The target is bacterial 2-amino-4-hydroxy-6-hydroxymethyldihydropteridine pyrophosphokinase.

Target sequence: MVKVIIGLGSNLGNRRQNIQQGLKHLTEAGVKIIKISSYLKNPAAEGTAGGKFLNAAVLAETDLEPEPLLTLLHDIEKDSGRPQPHQPKEARILDLDIIYYADRIIDKPDLQIPHPRRLQRRFVMKPAAEAAPDFCDPVLKKPLKDVVRPFQGR

Starting minibinder sequence: SLEEALEEAREDYIGAVEAAVDQFQLQAKGASPEERRRYRRDLVEKLRGAHRKYVKTLEEIIREWEASQ

The predicted pose of the binder on its target:
Amino acid sequence: MVKVIIGLGSNLGNRRQNIQQGLKHLTEAGVKIIKISSYLKNPAAEGTAGGKFLNAAVLAETDLEPEPLLTLLHDIEKDSGRPQPHQPKEARILDLDIIYYADRIIDKPDLQIPHPRRLQRRFVMKPAAEAAPDFCDPVLKKPLKDVVRPFQGR
Amino acid sequence: SLEEALEEAREDYIGAVEAAVDQFQLQAKGASPEERRRYRRDLVEKLRGAHRKYVKTLEEIIREWEASQ
């Protein structure tokens, strides 16, 4: 098994319950959850449909390779009800993202690890560092507790 | 503003408590009695930590507000 960090977000319906269901589905698929971050309320960006996001990150272990893991995350999102064509694009019951997959760096059109916008997103990095402060960012080569330091107080 | 800082502190506390409870429920399902005792102890430690952080944050907020008067 390898260590991964998965981001979770919801801005529609019962957001905590949506996150709980995502965690349950991950466990049922054999992803071993080690630590769940505190849930963080995050204002919706200007122009984003829905209300405030509820965000979390988990440190977990998996035997799945990066692409099967991504497929699993997409399947879980689909099971929780992806927006229909007539719904706003940003209206998501549950978003799941791979933030880190061990020390891997992957840059494919459909799969980018570490998450390419993680460093611009407090709602990604603050929960990730809480769940896994000693995890090493493979690009920056430092632990997440040091990566997130600029986001403190924001 | 003082009100905004207090509201944010409360929301952070609630998020920590809810996540700790959800982790316990996830781990405790199907756990052996020994594992469940360990997970319960972990939950209690997380709840105590969340409370201590909340109180410390409130003290800092009040101190900063007083300094701005």
């Amino acid at each position: 098994m390898v260590k991964v960090i998965i981001g979770l977000g919801s801005n529609l319906g019962n957001r905590r319950q949506n996150i709980q269901q995502g965690l349950k589905h991950l466990t049922e698929a054999g992803v071993k959850i080690i630590k769940i971050s505190s849930y963080l309320k995050n204002p919706a960006a200007e122009g984003t449909a829905g209300g405030k996001f509820l965000n979390a990150a988990v440190l977990a272990e998996t035997d799945l390779e990066p692409e099967p893991l991504l497929t699993l995350l997409h399947d879980i999102e689909k099971d929780s009800g992806r927006p229909q064509p007539h719904q706003p694009k940003e209206a998501r019951i549950l978003d799941l993202d791979i933030i880190y997959y061990a020390d891997r760096i992957i840059d494919k059109p459909d799969l980018q690890i570490p998450h390419p916008r993680r460093l611009q997103r407090r709602f990604v990095m603050k929960p990730a560092a809480e769940a896994a402060p000693d995890f090493c960012d493979p690009v920056l080569k430092k632990p997440l507790k040091d990566v997130v330091r600029p986001f403190q107080g924001r | 503003s003082l009100e905004e800082a207090l509201e944010e502190a409360r929301e952070d506390y609630i998020g920590a408590v809810e996540a700790a409870v959800d982790q316990f429920q996830l781990q405790a399902k199907g756990a052996s009695p020994e594992e469940r005792r360990r997970y319960r102890r972990d939950l209690v430690e997380k709840l105590r930590g969340a409370h201590r952080k909340y109180v410390k944050t409130l003290e800092e907020i009040i101190r900063e507000w007083e300094a701005s008067q």

All structures and binding effects described here are computed estimates that await experimental confirmation.

Binding is first evaluated for the binder replacement glutamine 23 to valine, which is predicted to hurt it. Gln23 hydrogen-bonds to the backbone of target Ile34 and Ile36 and rests against Lys35 and Ile36. Valine keeps only nonpolar contact with Ile36, and new contacts elsewhere apparently cannot make up for the missing amide.

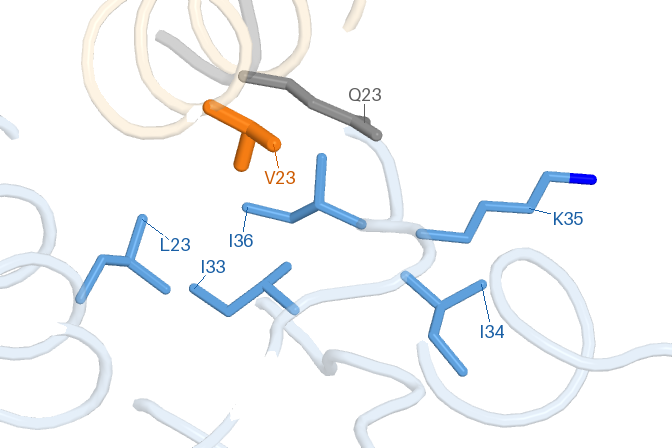
Glutamine 23 to valine near target Ile34, Lys35 and Ile36, with the old side chain gray, the new one orange and target residues blue. Only one of the repeated predictions is pictured each time, with dashes for its possible hydrogen bonds; only those that persist from model to model count as bonds in the text.

For alanine 16 to leucine, predicted binding to the target is lower. Ala16 only grazes target Ser38 and Tyr39, whereas leucine presses against Ser38. A large hydrocarbon may be a poor neighbor for this small polar residue.

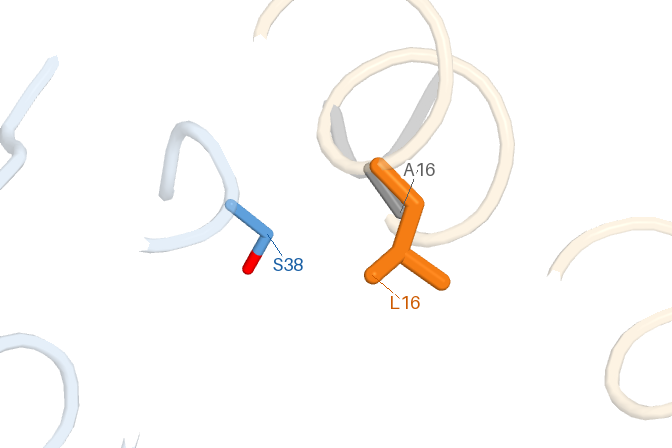
Alanine 16 to leucine, beside target Ser38.

The glutamine 23 to asparagine mutant is, by prediction, a greatly impaired binder. It cannot be placed reliably on the target. Asparagine retains the amide but is one methylene shorter, so reach probably matters in bonding to the target strand.

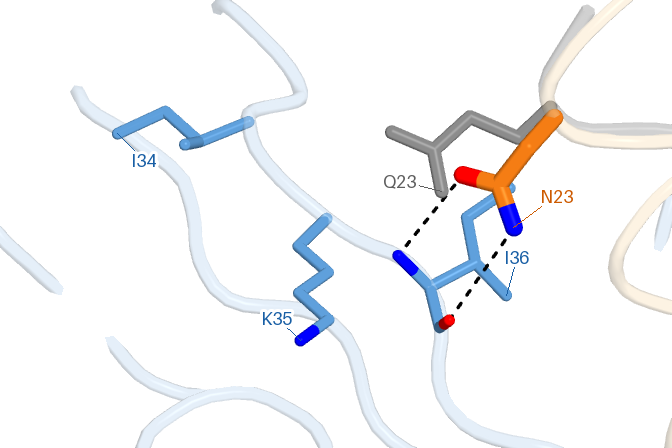
Glutamine 23 to asparagine, with target Ile34, Lys35 and Ile36.

A mutant combining glutamate 18 to tyrosine, alanine 19 to histidine, aspartate 22 to phenylalanine and glutamine 23 to valine is severely impaired in modelled binding, with no dependable bound structure. It removes the Glu18 and Asp22 carboxylates that pair with target Arg16, along with the Gln23 amide. Lost polar bonds and added bulk could both contribute.

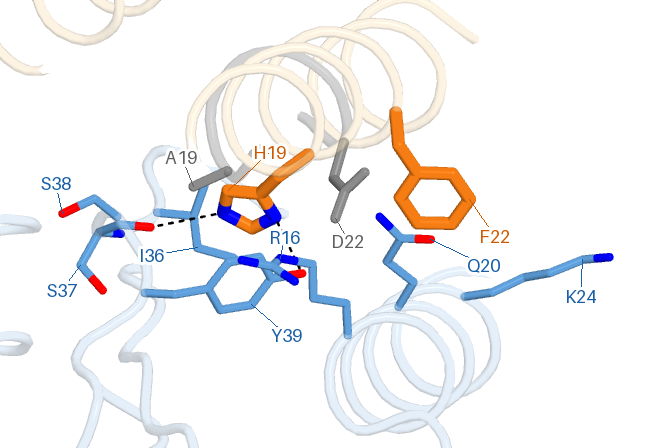
Alanine 19 to histidine and aspartate 22 to phenylalanine, near target Arg16, Gln20, Ser38 and Tyr39.

Binding is next evaluated for glutamate 11 to aspartate with leucine 26 to isoleucine, which together are predicted to help. Glu11 merely lies against target Lys41, while Asp11 also forms a salt bridge with it. Ile26 preserves the hydrophobic contact with target Leu23 and Ile33, and binder Gln27 gains a hydrogen bond to the backbone of target Ile34. Either replacement may be responsible, and both enter the parent sequence, the best design so far, from which further mutants are made.

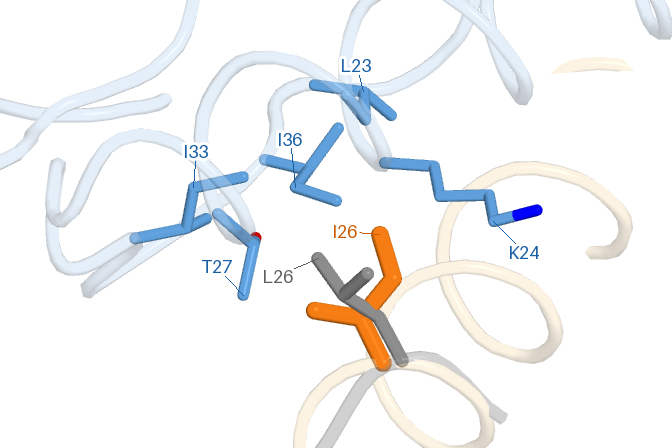
Leucine 26 to isoleucine, among target Leu23, Lys24, Thr27, Ile33 and Ile36.

For aspartate 12 to glycine, alanine 16 to valine, glutamate 18 to alanine and valine 21 to glutamine together, computed binding is much lower. Gln21 and the Ala18 backbone hydrogen-bond to target Arg16, and Val16 meets target Ser38, but the Glu18 salt bridge and the Gln27 hydrogen bond disappear. Neutral bonds may substitute poorly for a charge pair, and glycine may also loosen the helix.

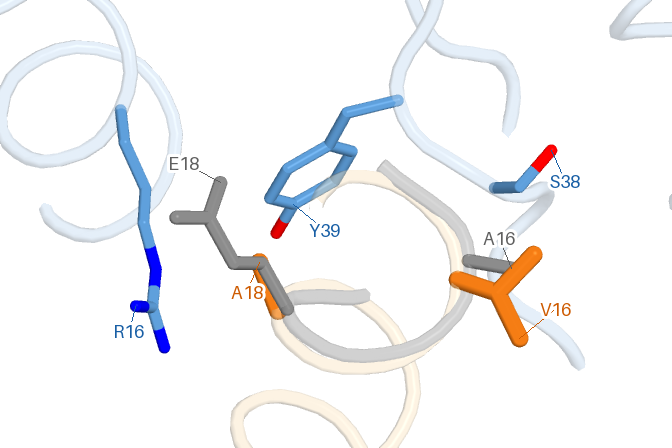
Glutamate 18 to alanine and alanine 16 to valine, with target Arg16, Ser38 and Tyr39.

The next mutant carries aspartate 11 to serine, alanine 16 to leucine, glutamate 18 to aspartate and valine 21 to alanine, and the computed verdict is an impaired binder. Asp18 still pairs with target Arg16, but Ser11 gives up the salt bridge to target Lys41, and binder Gln27 loses its hydrogen bond. Leu16, already unfavorable alone, probably adds to the cost.

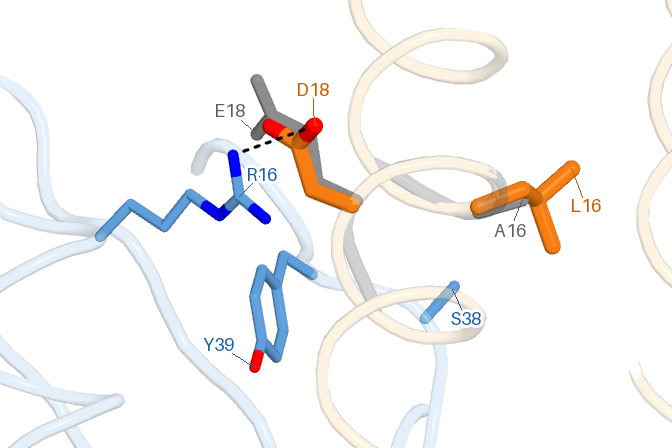
Glutamate 18 to aspartate and alanine 16 to leucine, with target Arg16, Ser38 and Tyr39.

In predicted binding, the mutant with glutamate 8 to phenylalanine and glutamate 18 to valine is greatly impaired. Phe8 reaches target Pro43, where Glu8 has no lasting partner. Val18 still touches target Arg16 and Tyr39 but cannot form a salt bridge, which suggests that contact without charge is insufficient here.

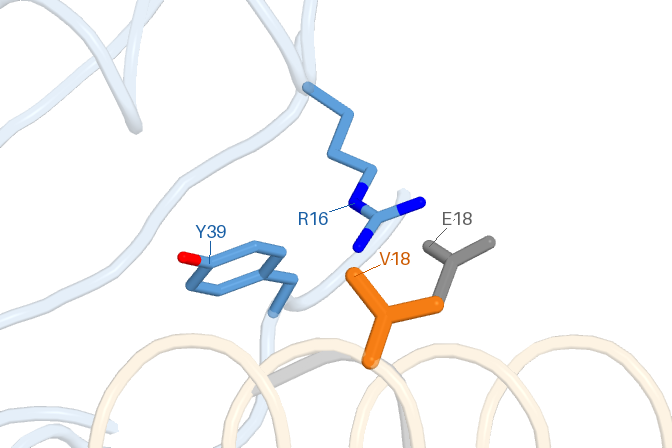
Glutamate 18 to valine, beside target Arg16 and Tyr39.

Evaluated alone, aspartate 22 to tyrosine is predicted to hurt binding severely. Asp22 forms a salt bridge with target Arg16 and hydrogen-bonds to target Gln20 and Tyr39. The mutant has no trustworthy placement, but a large neutral ring seems unlikely to sustain that compact polar network.

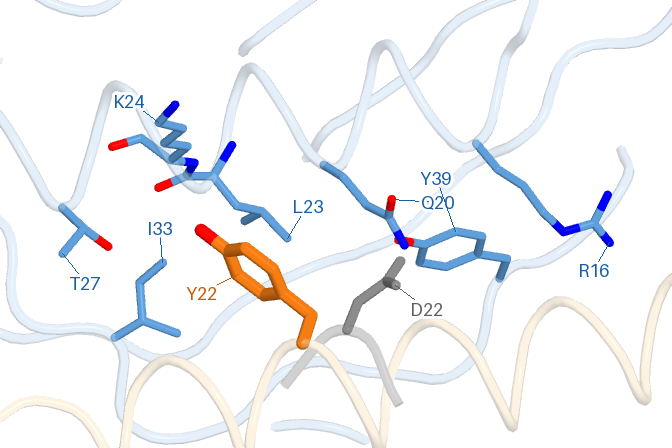
Aspartate 22 to tyrosine, with target residues including Arg16, Gln20 and Tyr39.

For arginine 38 to lysine, expected binding is about steady. Neither residue makes lasting contact with the target from this position on the binder's second helix, and the parent sequence keeps arginine.

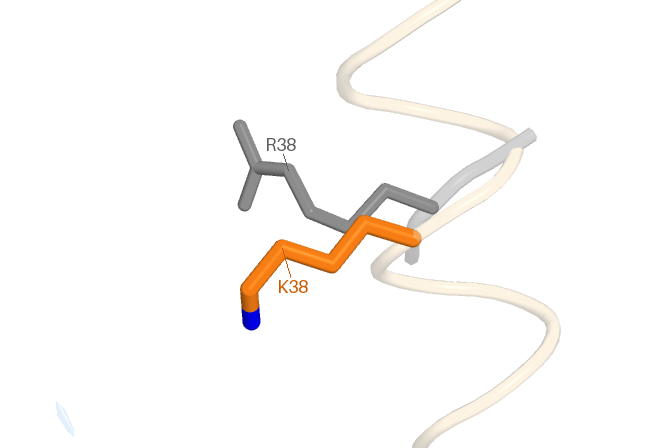
Arginine 38 to lysine, with no target residue near enough to draw.

Glycine 15 to asparagine, valine 21 to glutamine, glutamine 25 to asparagine and glutamate 60 to glutamine together give a binder predicted to be impaired. Asn15 keeps glycine's main-chain hydrogen bond to target Tyr39 and adds packing there, while Asn25 loses a faint contact with target Gln20. Binder Gln23 releases the backbone of target Ile34, though Gln27 and Lys46 gain bonds to the same strand. These mixed changes do not clearly explain the decline.

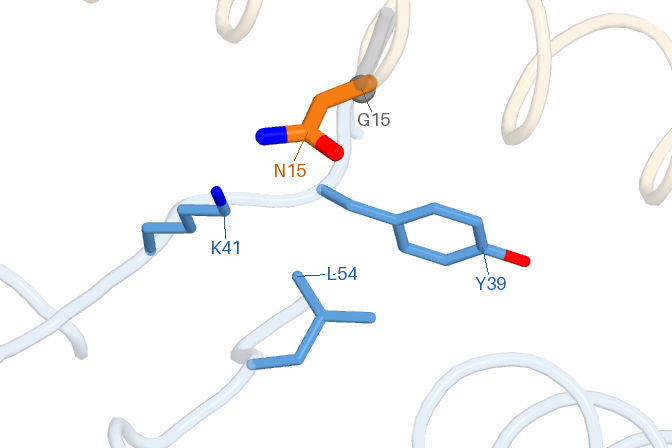
Glycine 15 to asparagine, near target Tyr39, Lys41 and Leu54.

In modelled binding, the valine 21 to glutamate mutant is improved. Valine scarcely reaches target Arg16, whereas glutamate forms a salt bridge with it, and the binder's Glu18 backbone gains a hydrogen bond to the same arginine. A guanidinium group can engage several partners, so the gain plausibly comes from adding an acid beside binder Glu18 and Asp22. Glu21 joins the parent sequence.

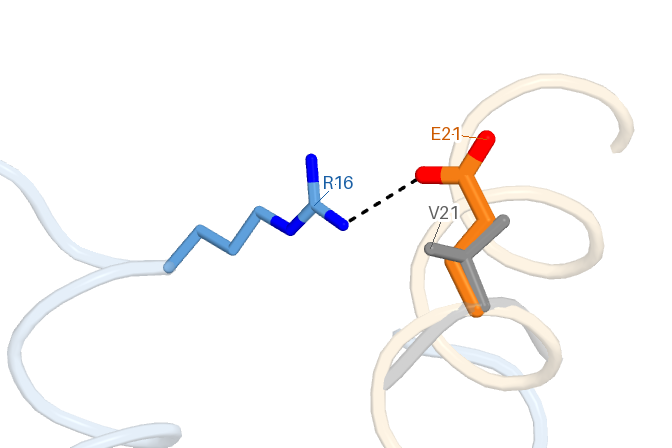
Valine 21 to glutamate, beside target Arg16.

Binding is evaluated for alanine 19 to serine with glutamate 45 to aspartate, a pair predicted neither to help nor to hurt appreciably. Serine retains alanine's fit against target Ser38 and Tyr39 and adds a hydrogen bond to the backbone of target Ser37. Binder position 45 stays out of steady contact, and neither replacement is kept.

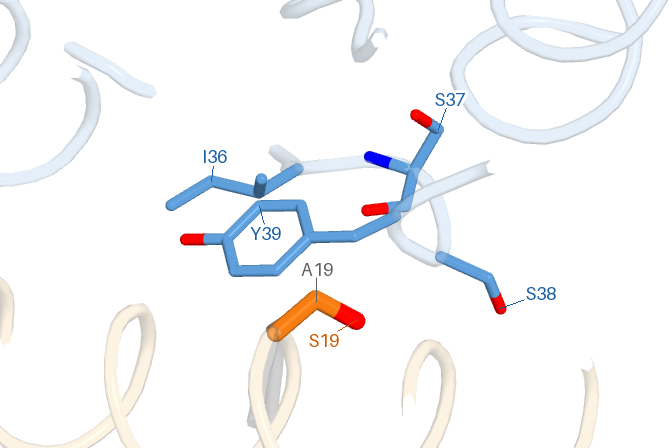
Alanine 19 to serine, with target Ile36, Ser37, Ser38 and Tyr39.

For alanine 19 to serine alone, predicted binding is again steady, and the parent sequence stands. The same bond to target Ser37 forms, perhaps only repaying the cost of stripping water from the hydroxyl.

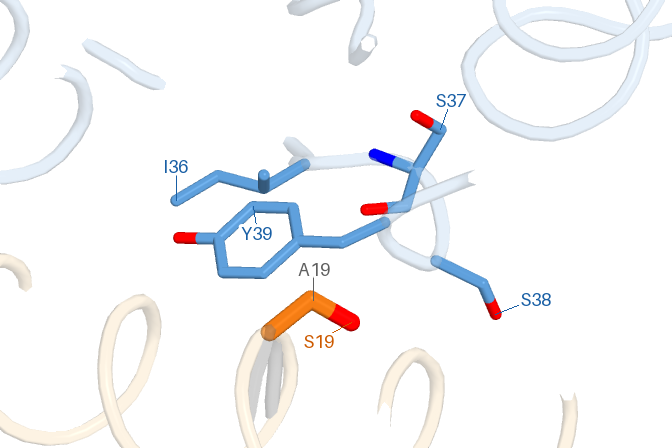
Alanine 19 to serine, alongside target Ile36 through Tyr39.

Pairing alanine 19 to serine with isoleucine 62 to leucine yields a computed verdict of a roughly equivalent binder. Ser19 bonds as before, and neither residue at binder position 62 engages the target. The pair is not retained.

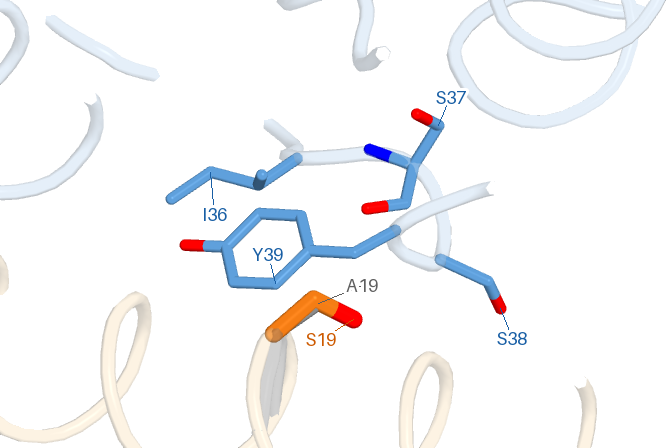
Alanine 19 to serine, near target Ser37 and its neighbors Ile36, Ser38 and Tyr39.

In expected binding, the mutant with glutamate 8 to arginine, alanine 19 to serine, lysine 29 to alanine and lysine 46 to methionine is improved. Ser19 again bonds to target Ser37, Met46 brushes target Lys35, and Arg8 and Ala29 make no persistent contact. Binder Gln27 gains a hydrogen bond to the backbone of target Ile33 as Gln23 loses its own to target Ile34. Since serine alone is neutral, the contacts leave the source of the gain unclear. All four replacements pass into the parent sequence.

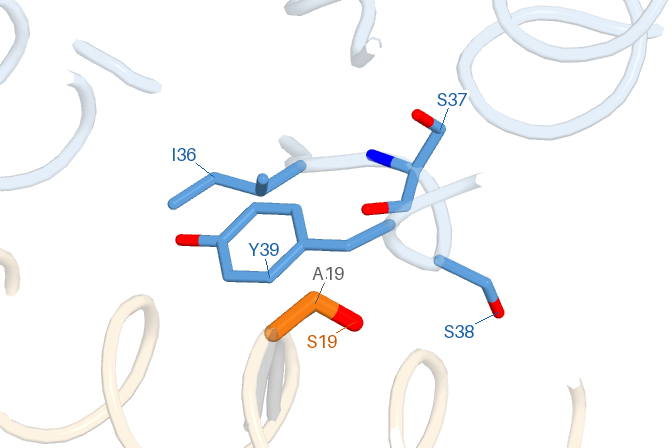
Alanine 19 to serine, facing target residues Ile36 to Tyr39.

Binding is evaluated for alanine 16 to serine, glutamate 21 to leucine, glutamine 23 to alanine and glutamate 64 to aspartate, which together are predicted to hurt it greatly. Leu21 forfeits the salt bridge to target Arg16, and Ala23 the hydrogen bond to target Ile36, while binder Ile26 and Gln27 both let go of target Ile33. New hydrogen bonds from Ser16 to target Ser38 and from Gln25 to target Gln20 seem inadequate compensation.

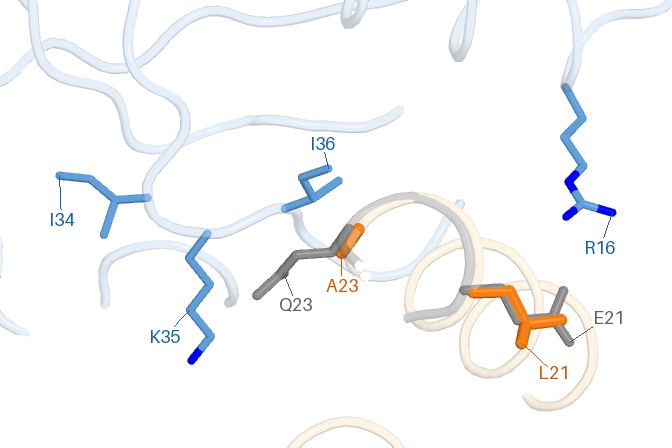
Glutamine 23 to alanine and glutamate 21 to leucine, with target Arg16, Ile34, Lys35 and Ile36.

For glutamate 18 to aspartate with serine 19 to tyrosine, computed binding is far lower, and the bound arrangement is uncertain. Asp18 reaches target Arg16 in an earlier mutant, so suspicion falls on tyrosine crowding the target loop at Ser37 to Tyr39, although that replacement is not tested alone.

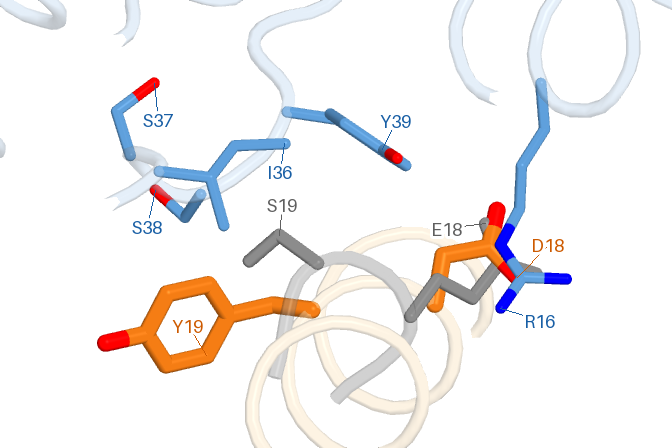
Serine 19 to tyrosine and glutamate 18 to aspartate, with target Arg16 and Ile36 through Tyr39.

The mutant with glutamate 18 to alanine and glutamate 21 to alanine is, by prediction, an impaired binder. Ala18 still rests on target Arg16 and Tyr39, but both positions lose their salt bridges to the arginine, again pointing to the value of charge there.

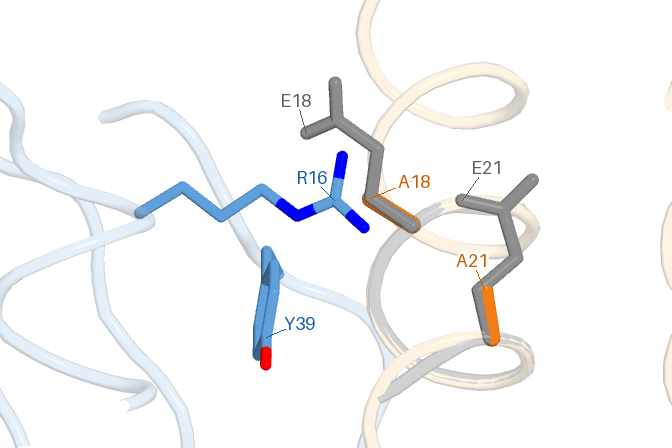
Glutamate 18 to alanine and glutamate 21 to alanine, with target Arg16 and Tyr39.

The best design overall is the last parent sequence, which carries Arg8, Asp11, Ser19, Glu21, Ile26, Ala29 and Met46. It is predicted to bind far better than the starting design, and its interface is modelled with confidence.

Final sequence: SLEEALERARDDYIGAVESAEDQFQIQAAGASPEERRRYRRDLVEMLRGAHRKYVKTLEEIIREWEASQ

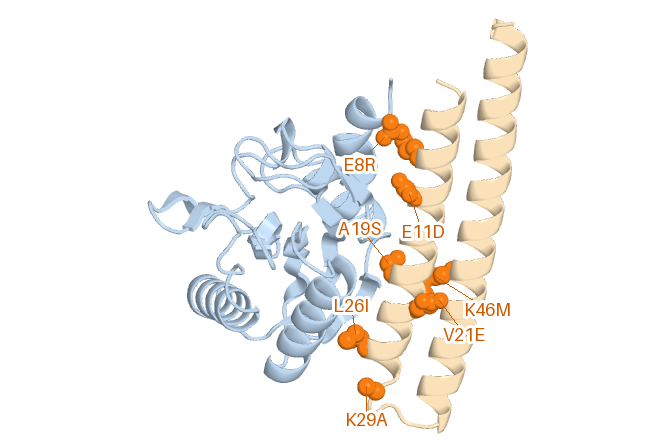
The final complex, with the target pale blue, the binder pale orange and side chains that differ from the start as orange spheres.

Against this target, the predictions favor a helix that presents acids to the basic residues: binder Glu18, Glu21 and Asp22 around target Arg16, and Asp11 beside target Lys41. Asp22 also links target Gln20 and Tyr39. Along the target strand from Ile33 to Ile36, they favor glutamines at binder positions 23 and 27, long enough to hydrogen-bond to the backbone, with a branched hydrophobic residue at 26 against target Leu23 and Ile33.

Where the helix passes the target loop around Ser38 and Tyr39, the favored binder residues are small: glycine at 15, alanine at 16, and alanine or serine at 19. The predictions argue against shortening Gln23, placing leucine at 16 or exchanging Asp22 for an aromatic ring and, on the evidence of combined replacements only, against bulk at 19 or neutralizing Glu18.